Target, a DUF3775 domain-containing protein from Robiginitomaculum sp.: MVNMEISPDLVNAIIEHAHAFDVKEAETDPDSGSNPTDDGDLDVLQDTPGDLTGADLRAVIEALNVDQAAELVALMWIGRGEYDGQEWAHAVKRARERATGPTSRYLMGVPMLGDYLQDGLQAVLDAGVRDDA

Starting antibody Fv, with heavy (HC) and light (LC) chains each numbered sequentially: VH: EVQLQESGPSLVKPSQTLSLTCSVTGDSVTNASWSWIRKFPGNKLEYMGYIDLDENTEYHPSLKSRISITRDTSKNQYYLQLNSVTTEDTATYYCARRSLDYWGQGTSVTVSS VL: DIVLTQSPATLSVTPGDSVSLSCRASQSIDNLLHWYQQKSHESPRLLIKYANQLHSGIPSRFSGSGSGTDFTLSINSVETEDFGMYFCQQSSSDIYTFGGGTKLEIK

Here is the predicted structure of the unmutated complex.
């Protein structure tokens, strides 16, 4: 059973923001240790004056309700191979259980976030939704 | 192709710590989550736990007080540590990718005086 | 814990027979049920994933069906290489559980 609270259009918008943020982060030394809250220099990796990619991405993620935020985390986990797309419901349940801090801080500390979200969305649609609508 | 190989002692005394190594080849240990499973005499399989890409761990509730799973990216290995073993921990131990599509060959561990 | 109960414990057959092995979950696990074969002195080998998806390299005489709580592994025309242990495993929880196994042996 696959049921997404977050719309694919919203996910694609987030992917666009994440890709833009990933390019900016690649100009620095991103840290992706074992705990996203311990990713040291995320604040140092912030927006250049006049470039709002980090603030834009944060704002979009922070506008999500709790269910959508858990689904976004699950998409990232599926995209990086932690779960298979056919494990959507389980990954979402786990994301709710592990939510201990702001989703935006966690996800913005993930290198290549945009690519993972894109791969995760595709995997879920391929495996669980089965509708093409 | 991903390959996994367990190594460690085959005999451990009660109350000691069992330490096993899984060497991973064909992929980076940072690209997946990795598991330890054991098979008791009598063909009972028990999933012991895993370490994920962020080095977070989840353990079987009955083992949580004495198990540790860690990894070393520079050696491309991950490890099982099981403290305070008893004869009930005698088993064949497997490392495996979390999706359980690739397994090591298994290593037999006997806990005996 | 999600308990997986496999039946029968032992199944004695002649090569060429078709057989079905049962796995019952103590609660719904949707399609998050996987089947493994383990021969003596070997590691488990993934046969079927997500209840009914044949794993790469596994002969088509193996198939799986079911959802929710009741699952079946079928072997159409058992071959001599198929004898051994068969386990089901659920991935609905983070800590997976396995069934007790079915031994497929020559009659």

All structures and all effects of sequence changes below were predicted by computation, not measured.

## Mutant 1: HC 50 and 52

HC Tyr50 to Asp, together with HC Asp52 to His, was strongly disfavored by the calculation, leaving the starting design as the incumbent. Both positions lie in CDR-H2. Asp52 had formed a salt bridge with target Arg98, despite lying against the like-charged target Glu82. Tyr50 had only grazed those two residues and target Tyr83 and Arg94.

The mutant could not be placed reliably on the target, so its contacts were unknown. Histidine probably gave up the salt bridge, and an acid at position 50 may have been poorly placed to restore it.

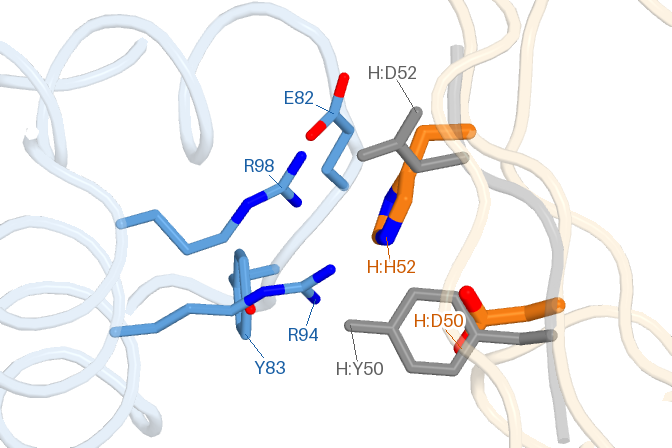
HC Tyr50 to Asp and HC Asp52 to His, with old side chains in gray, new ones in orange, and target Glu82, Tyr83, Arg94 and Arg98 in blue. Throughout, dashed lines are the polar contacts of just the one model drawn; the description keeps to bonds found in a majority of the models.

## Mutant 2: HC 53 and 54

With HC Leu53 to Gln and HC Asp54 to Asn, the modelled interaction became much weaker, and the pair was dropped. In the incumbent's CDR-H2, Leu53 rested against target Arg80 and Glu82, while Asp54 made a salt bridge with target Arg80 and a hydrogen bond to target Tyr106.

Asparagine keeps the shape of aspartate but lacks its charge, so losing the attraction to arginine was a plausible cause. With two replacements and no dependable structure, the blame could not be assigned.

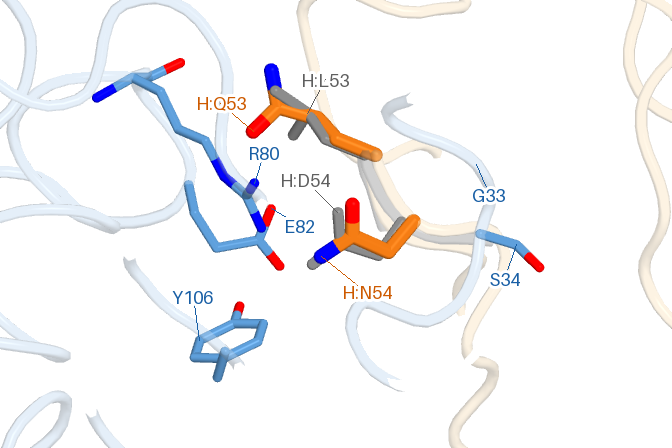
HC Leu53 to Gln and HC Asp54 to Asn, laid onto the incumbent's pose, with target Gly33, Ser34, Arg80, Glu82 and Tyr106.

## Mutant 3: HC 33

On its own, HC Ser33 to Asp was expected to reduce affinity sharply, so serine stayed. This CDR-H1 residue had hydrogen-bonded to target Glu82. The mutant's binding mode was uncertain, but the chemistry suggested a reason: a serine hydroxyl can donate a hydrogen bond to a carboxylate, whereas aspartate normally cannot and brings a repelling charge.

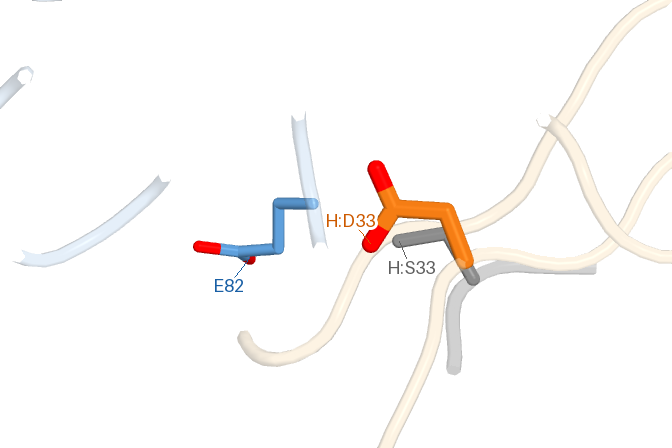
HC Ser33 to Asp beside target Glu82.

## Mutant 4: LC 92 and 94

The combination of LC Ser92 to Asp and LC Asp94 to Pro underperformed badly in silico and was discarded. In CDR-L3, the backbone of Ser92 had hydrogen-bonded to target His90. Asp94 had bonded to the same histidine and lain against target Arg94 in a salt bridge.

No trustworthy pose emerged. Proline cannot form that salt bridge and restricts the backbone, which might also have disturbed the loop's hold on target His90. The separate effect of Asp92 remained unknown.

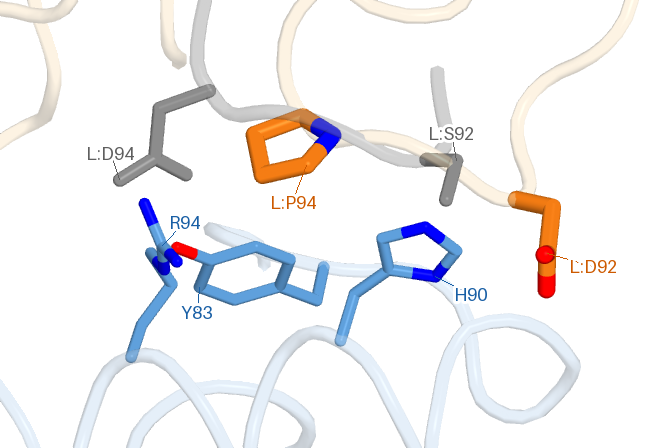
LC Ser92 to Asp and LC Asp94 to Pro, with target Tyr83, His90 and Arg94.

## Mutant 5: LC 92

LC Ser92 to Lys was predicted to be harmful, and the incumbent stood. The original bond to target His90 came from the backbone, which lysine could in principle still supply. That contact therefore did not explain the result, and the mutant's placement was too doubtful to reveal another cause.

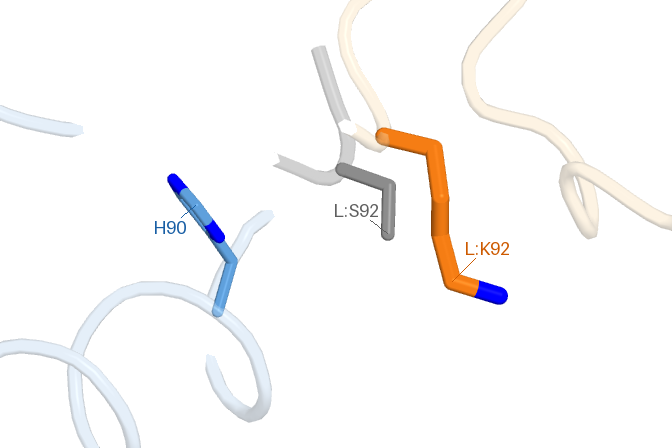
LC Ser92 to Lys next to target His90.

## Mutant 6: HC 53 and LC 94

The calculation heavily disfavored HC Leu53 to Phe combined with LC Asp94 to Ser, and neither was kept. Although the new contacts could not be established, serine would lack the charge that paired Asp94 with target Arg94. A rigid phenyl ring might also have fitted poorly where leucine met target Arg80 and Glu82. As in mutant 4, removal of Asp94 accompanied a large predicted loss, but a second replacement clouded the reading.

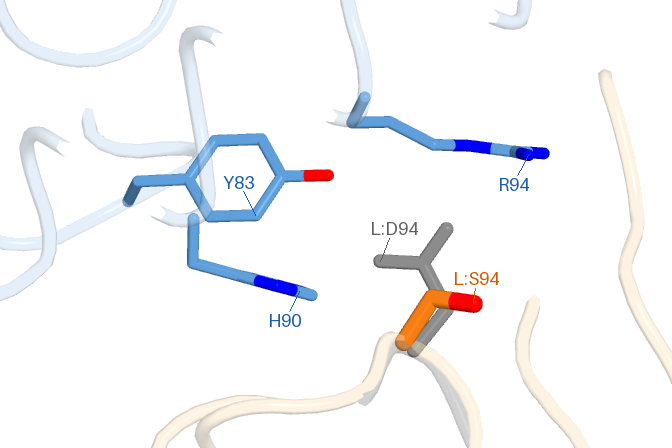
LC Asp94 to Ser, superimposed on the incumbent's pose, with target Tyr83, His90 and Arg94.

## Mutant 7: HC 50 and LC 50

Pairing HC Tyr50 to Asp with LC Tyr50 to His weakened the modelled interaction, so both tyrosines remained. The HC tyrosine made only glancing contacts, but the LC tyrosine, in CDR-L2, lay across target Asp84, Gln86 and Glu87.

The mutant had no well-defined pose. The smaller histidine may have covered that target loop less well, or the new HC acid may have been unwelcome near target Glu82.

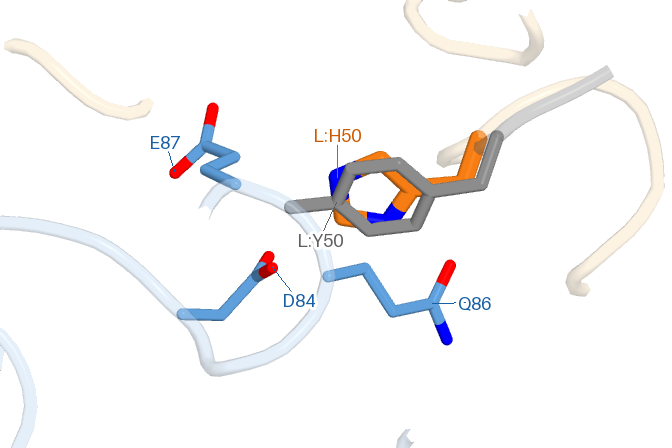
LC Tyr50 to His, with target Asp84, Gln86 and Glu87.

## Mutant 8: HC 53 and LC 91

HC Leu53 to Ile plus LC Ser91 to Tyr was expected to reduce affinity and was set aside. Ser91, in CDR-L3, had just brushed target Glu87 and His90, and there may have been too little room for tyrosine. Isoleucine branches closer to the backbone than leucine, which could have altered the fit against target Arg80 and Glu82. The predicted complex was too uncertain to test either idea.

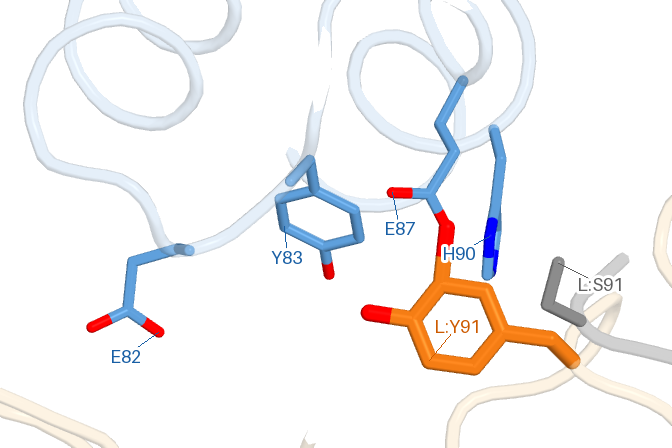
LC Ser91 to Tyr, with target Glu82, Tyr83, Glu87 and His90.

## Mutant 9: HC 50 and LC 50

Together, HC Tyr50 to Phe and LC Tyr50 to Ile were predicted to be very harmful, and the starting design remained the incumbent. The HC replacement removed only a hydroxyl from a marginal contact. The LC replacement removed the whole aromatic face presented to target Asp84, Gln86 and Glu87. That made it the likelier cause, though it was not isolated and the mutant's pose was unreliable.

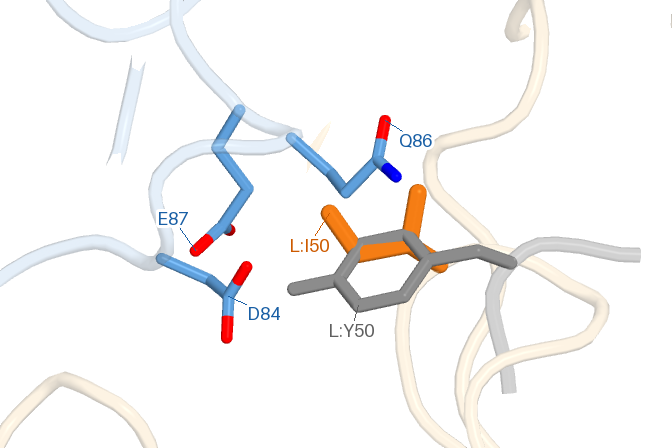
LC Tyr50 to Ile, with target Asp84, Gln86 and Glu87.

## Mutant 10: HC 53 and LC 31

A mutant carrying HC Leu53 to Gln and LC Asn31 to Phe outperformed the incumbent in silico and took its place. Gln53 still lay against target Arg80, and added hydrogen bonds to that residue's backbone and to target Glu82. An amide seemed to suit these polar surroundings better than a hydrocarbon.

In CDR-L1, Phe31 settled against target Gln86, which asparagine had scarcely reached. Elsewhere, LC Tyr50 gained a hydrogen bond to target Glu87, and LC Asp94 no longer sat near the like-charged target Glu97. Neither replacement could be credited alone, but the presence of Gln53 here pointed to Asn54 as the liability in mutant 2.

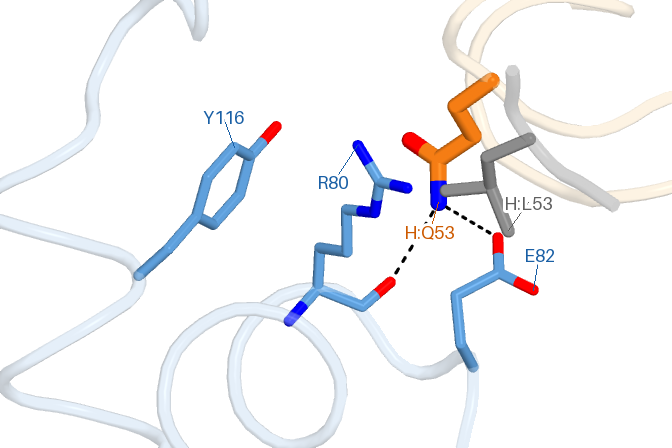
HC Leu53 to Gln, with target Arg80, Glu82 and Tyr116.

## Mutant 11: HC 58 and LC 92

HC Glu58 to Asp with LC Ser92 to Ala left predicted affinity essentially unchanged, and neither was carried forward. In this incumbent, Glu58 of CDR-H2 only skimmed target Arg98, and the shorter aspartate made no consistent contact. Ala92 preserved the backbone hydrogen bond to target His90, suggesting that the serine hydroxyl was dispensable. LC Tyr50 lost its bond to target Glu87 without an evident net cost.

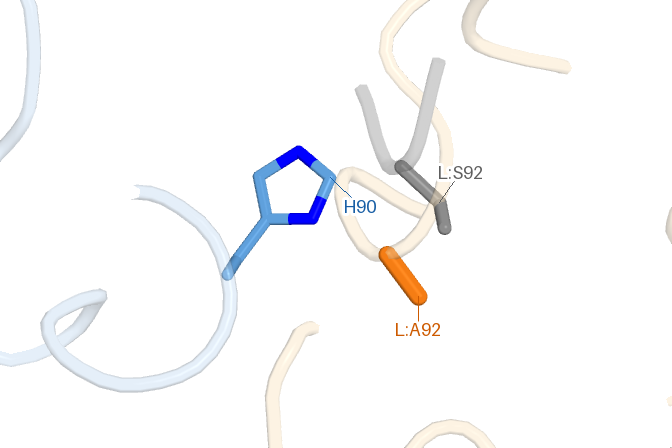
LC Ser92 to Ala beside target His90.

## Mutant 12: HC 99

The single replacement HC Ser99 to Lys was expected to enhance affinity and joined the incumbent. Serine at this CDR-H3 position had made no lasting contact with the target. Lysine hydrogen-bonded to the backbone of target Gly81 and leaned against target Tyr83. Its length probably let it span a gap, and its positive charge should suit a target loop containing Glu82 and Asp84.

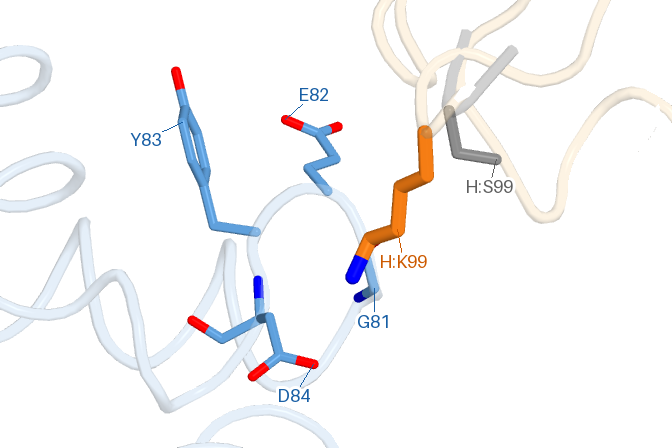
HC Ser99 to Lys, with target Gly81, Glu82, Tyr83 and Asp84.

## Mutant 13: HC 56 and LC 93

After HC Asn56 to Trp and LC Ser93 to Asn, the modelled interaction grew stronger, and both were retained. Asn56 in CDR-H2 had no stable partner, whereas tryptophan lay against target Arg98. A broad indole ring is a good match for an arginine side chain. LC position 93 remained at the fringe of target His90.

Elsewhere, the binder's own HC Arg98 gained a salt bridge with target Glu82 and a hydrogen bond to target Tyr83, and HC Lys99 formed a salt bridge with target Asp84. Target His90 lost its contact with LC Leu32 and its bond to the backbone of LC Ser91. Tryptophan made the more visible difference, but its contribution was not isolated.

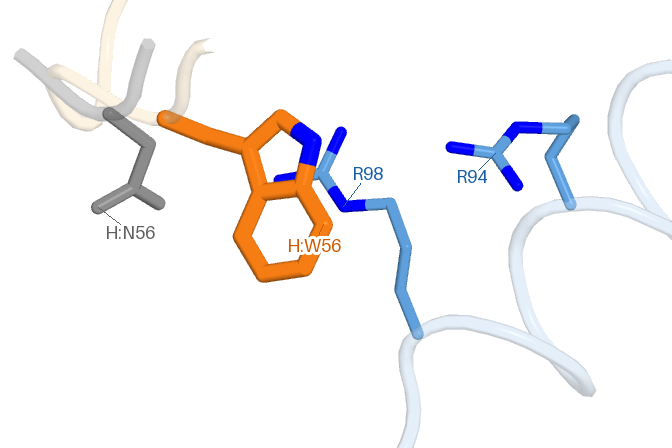
HC Asn56 to Trp, with target Arg94 and Arg98.

## Mutant 14: HC 54 and 56

HC Asp54 to Arg alongside HC Trp56 to Phe underperformed by a wide margin in silico, so the incumbent was kept. Asp54 had formed salt bridges with target Arg80 and Arg98 and a hydrogen bond to target Tyr106. Arginine kept none of these, though it touched target Arg98 and Tyr106 and bonded to the former's backbone. Phe56 still rested on target Arg98.

The pose shifted, separating HC Gln53 from target Arg80 while also removing the like-charge contact between HC Asp52 and target Glu82. Charge reversal beside two arginines was the most plausible cause of the loss, although the smaller ring may have contributed.

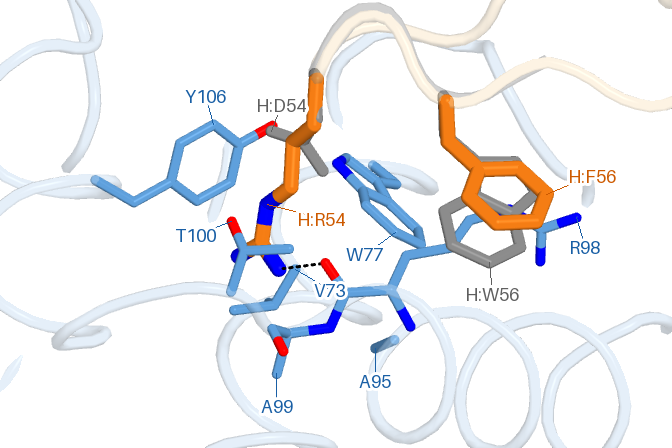
HC Asp54 to Arg and HC Trp56 to Phe, with the old binder laid onto the new pose, among target Val73, Trp77, Ala95, Arg98, Ala99, Thr100 and Tyr106.

## Final design and the target's preferences

Mutant 13 was the best overall, favored far above the start by the calculation and with a confidently predicted interface. It carried HC Leu53 to Gln, Asn56 to Trp and Ser99 to Lys, plus LC Asn31 to Phe and Ser93 to Asn.

Final sequence: VH: EVQLQESGPSLVKPSQTLSLTCSVTGDSVTNASWSWIRKFPGNKLEYMGYIDQDEWTEYHPSLKSRISITRDTSKNQYYLQLNSVTTEDTATYYCARRKLDYWGQGTSVTVSS VL: DIVLTQSPATLSVTPGDSVSLSCRASQSIDFLLHWYQQKSHESPRLLIKYANQLHSGIPSRFSGSGSGTDFTLSINSVETEDFGMYFCQQSSNDIYTFGGGTKLEIK

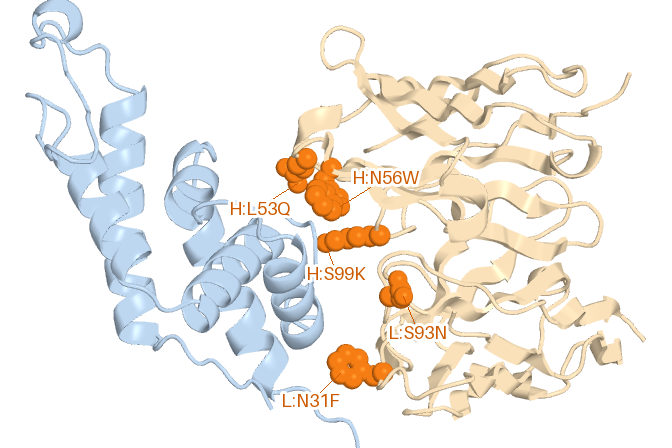
The whole final complex, with the target in pale blue, the binder in pale orange and side chains that differ from the start as orange spheres.

The predictions favored acids facing the target's arginines: HC Asp52 and Asp54 at the patch formed by target Arg80 and Arg98, and LC Asp94 at target Arg94. HC Glu58 also paired with target Arg94 in the final model, but appeared less critical. For the target loop from Gly81 to Asp84, they favored hydrogen-bond donors and positive charge, supplied by HC Ser33, Gln53, Arg98 and Lys99.

The preferred designs also had aromatic side chains at HC 56 against target Arg98 and at LC 31 and 50 around target Gln86. A small residue sufficed at LC 92, whose backbone held target His90. The predictions argued against an acid at HC 33 and lysine at LC 92. On the less direct evidence of paired replacements, they also discouraged removing the acids at HC 52, HC 54 or LC 94, replacing LC Tyr50, or adding bulk at LC 91.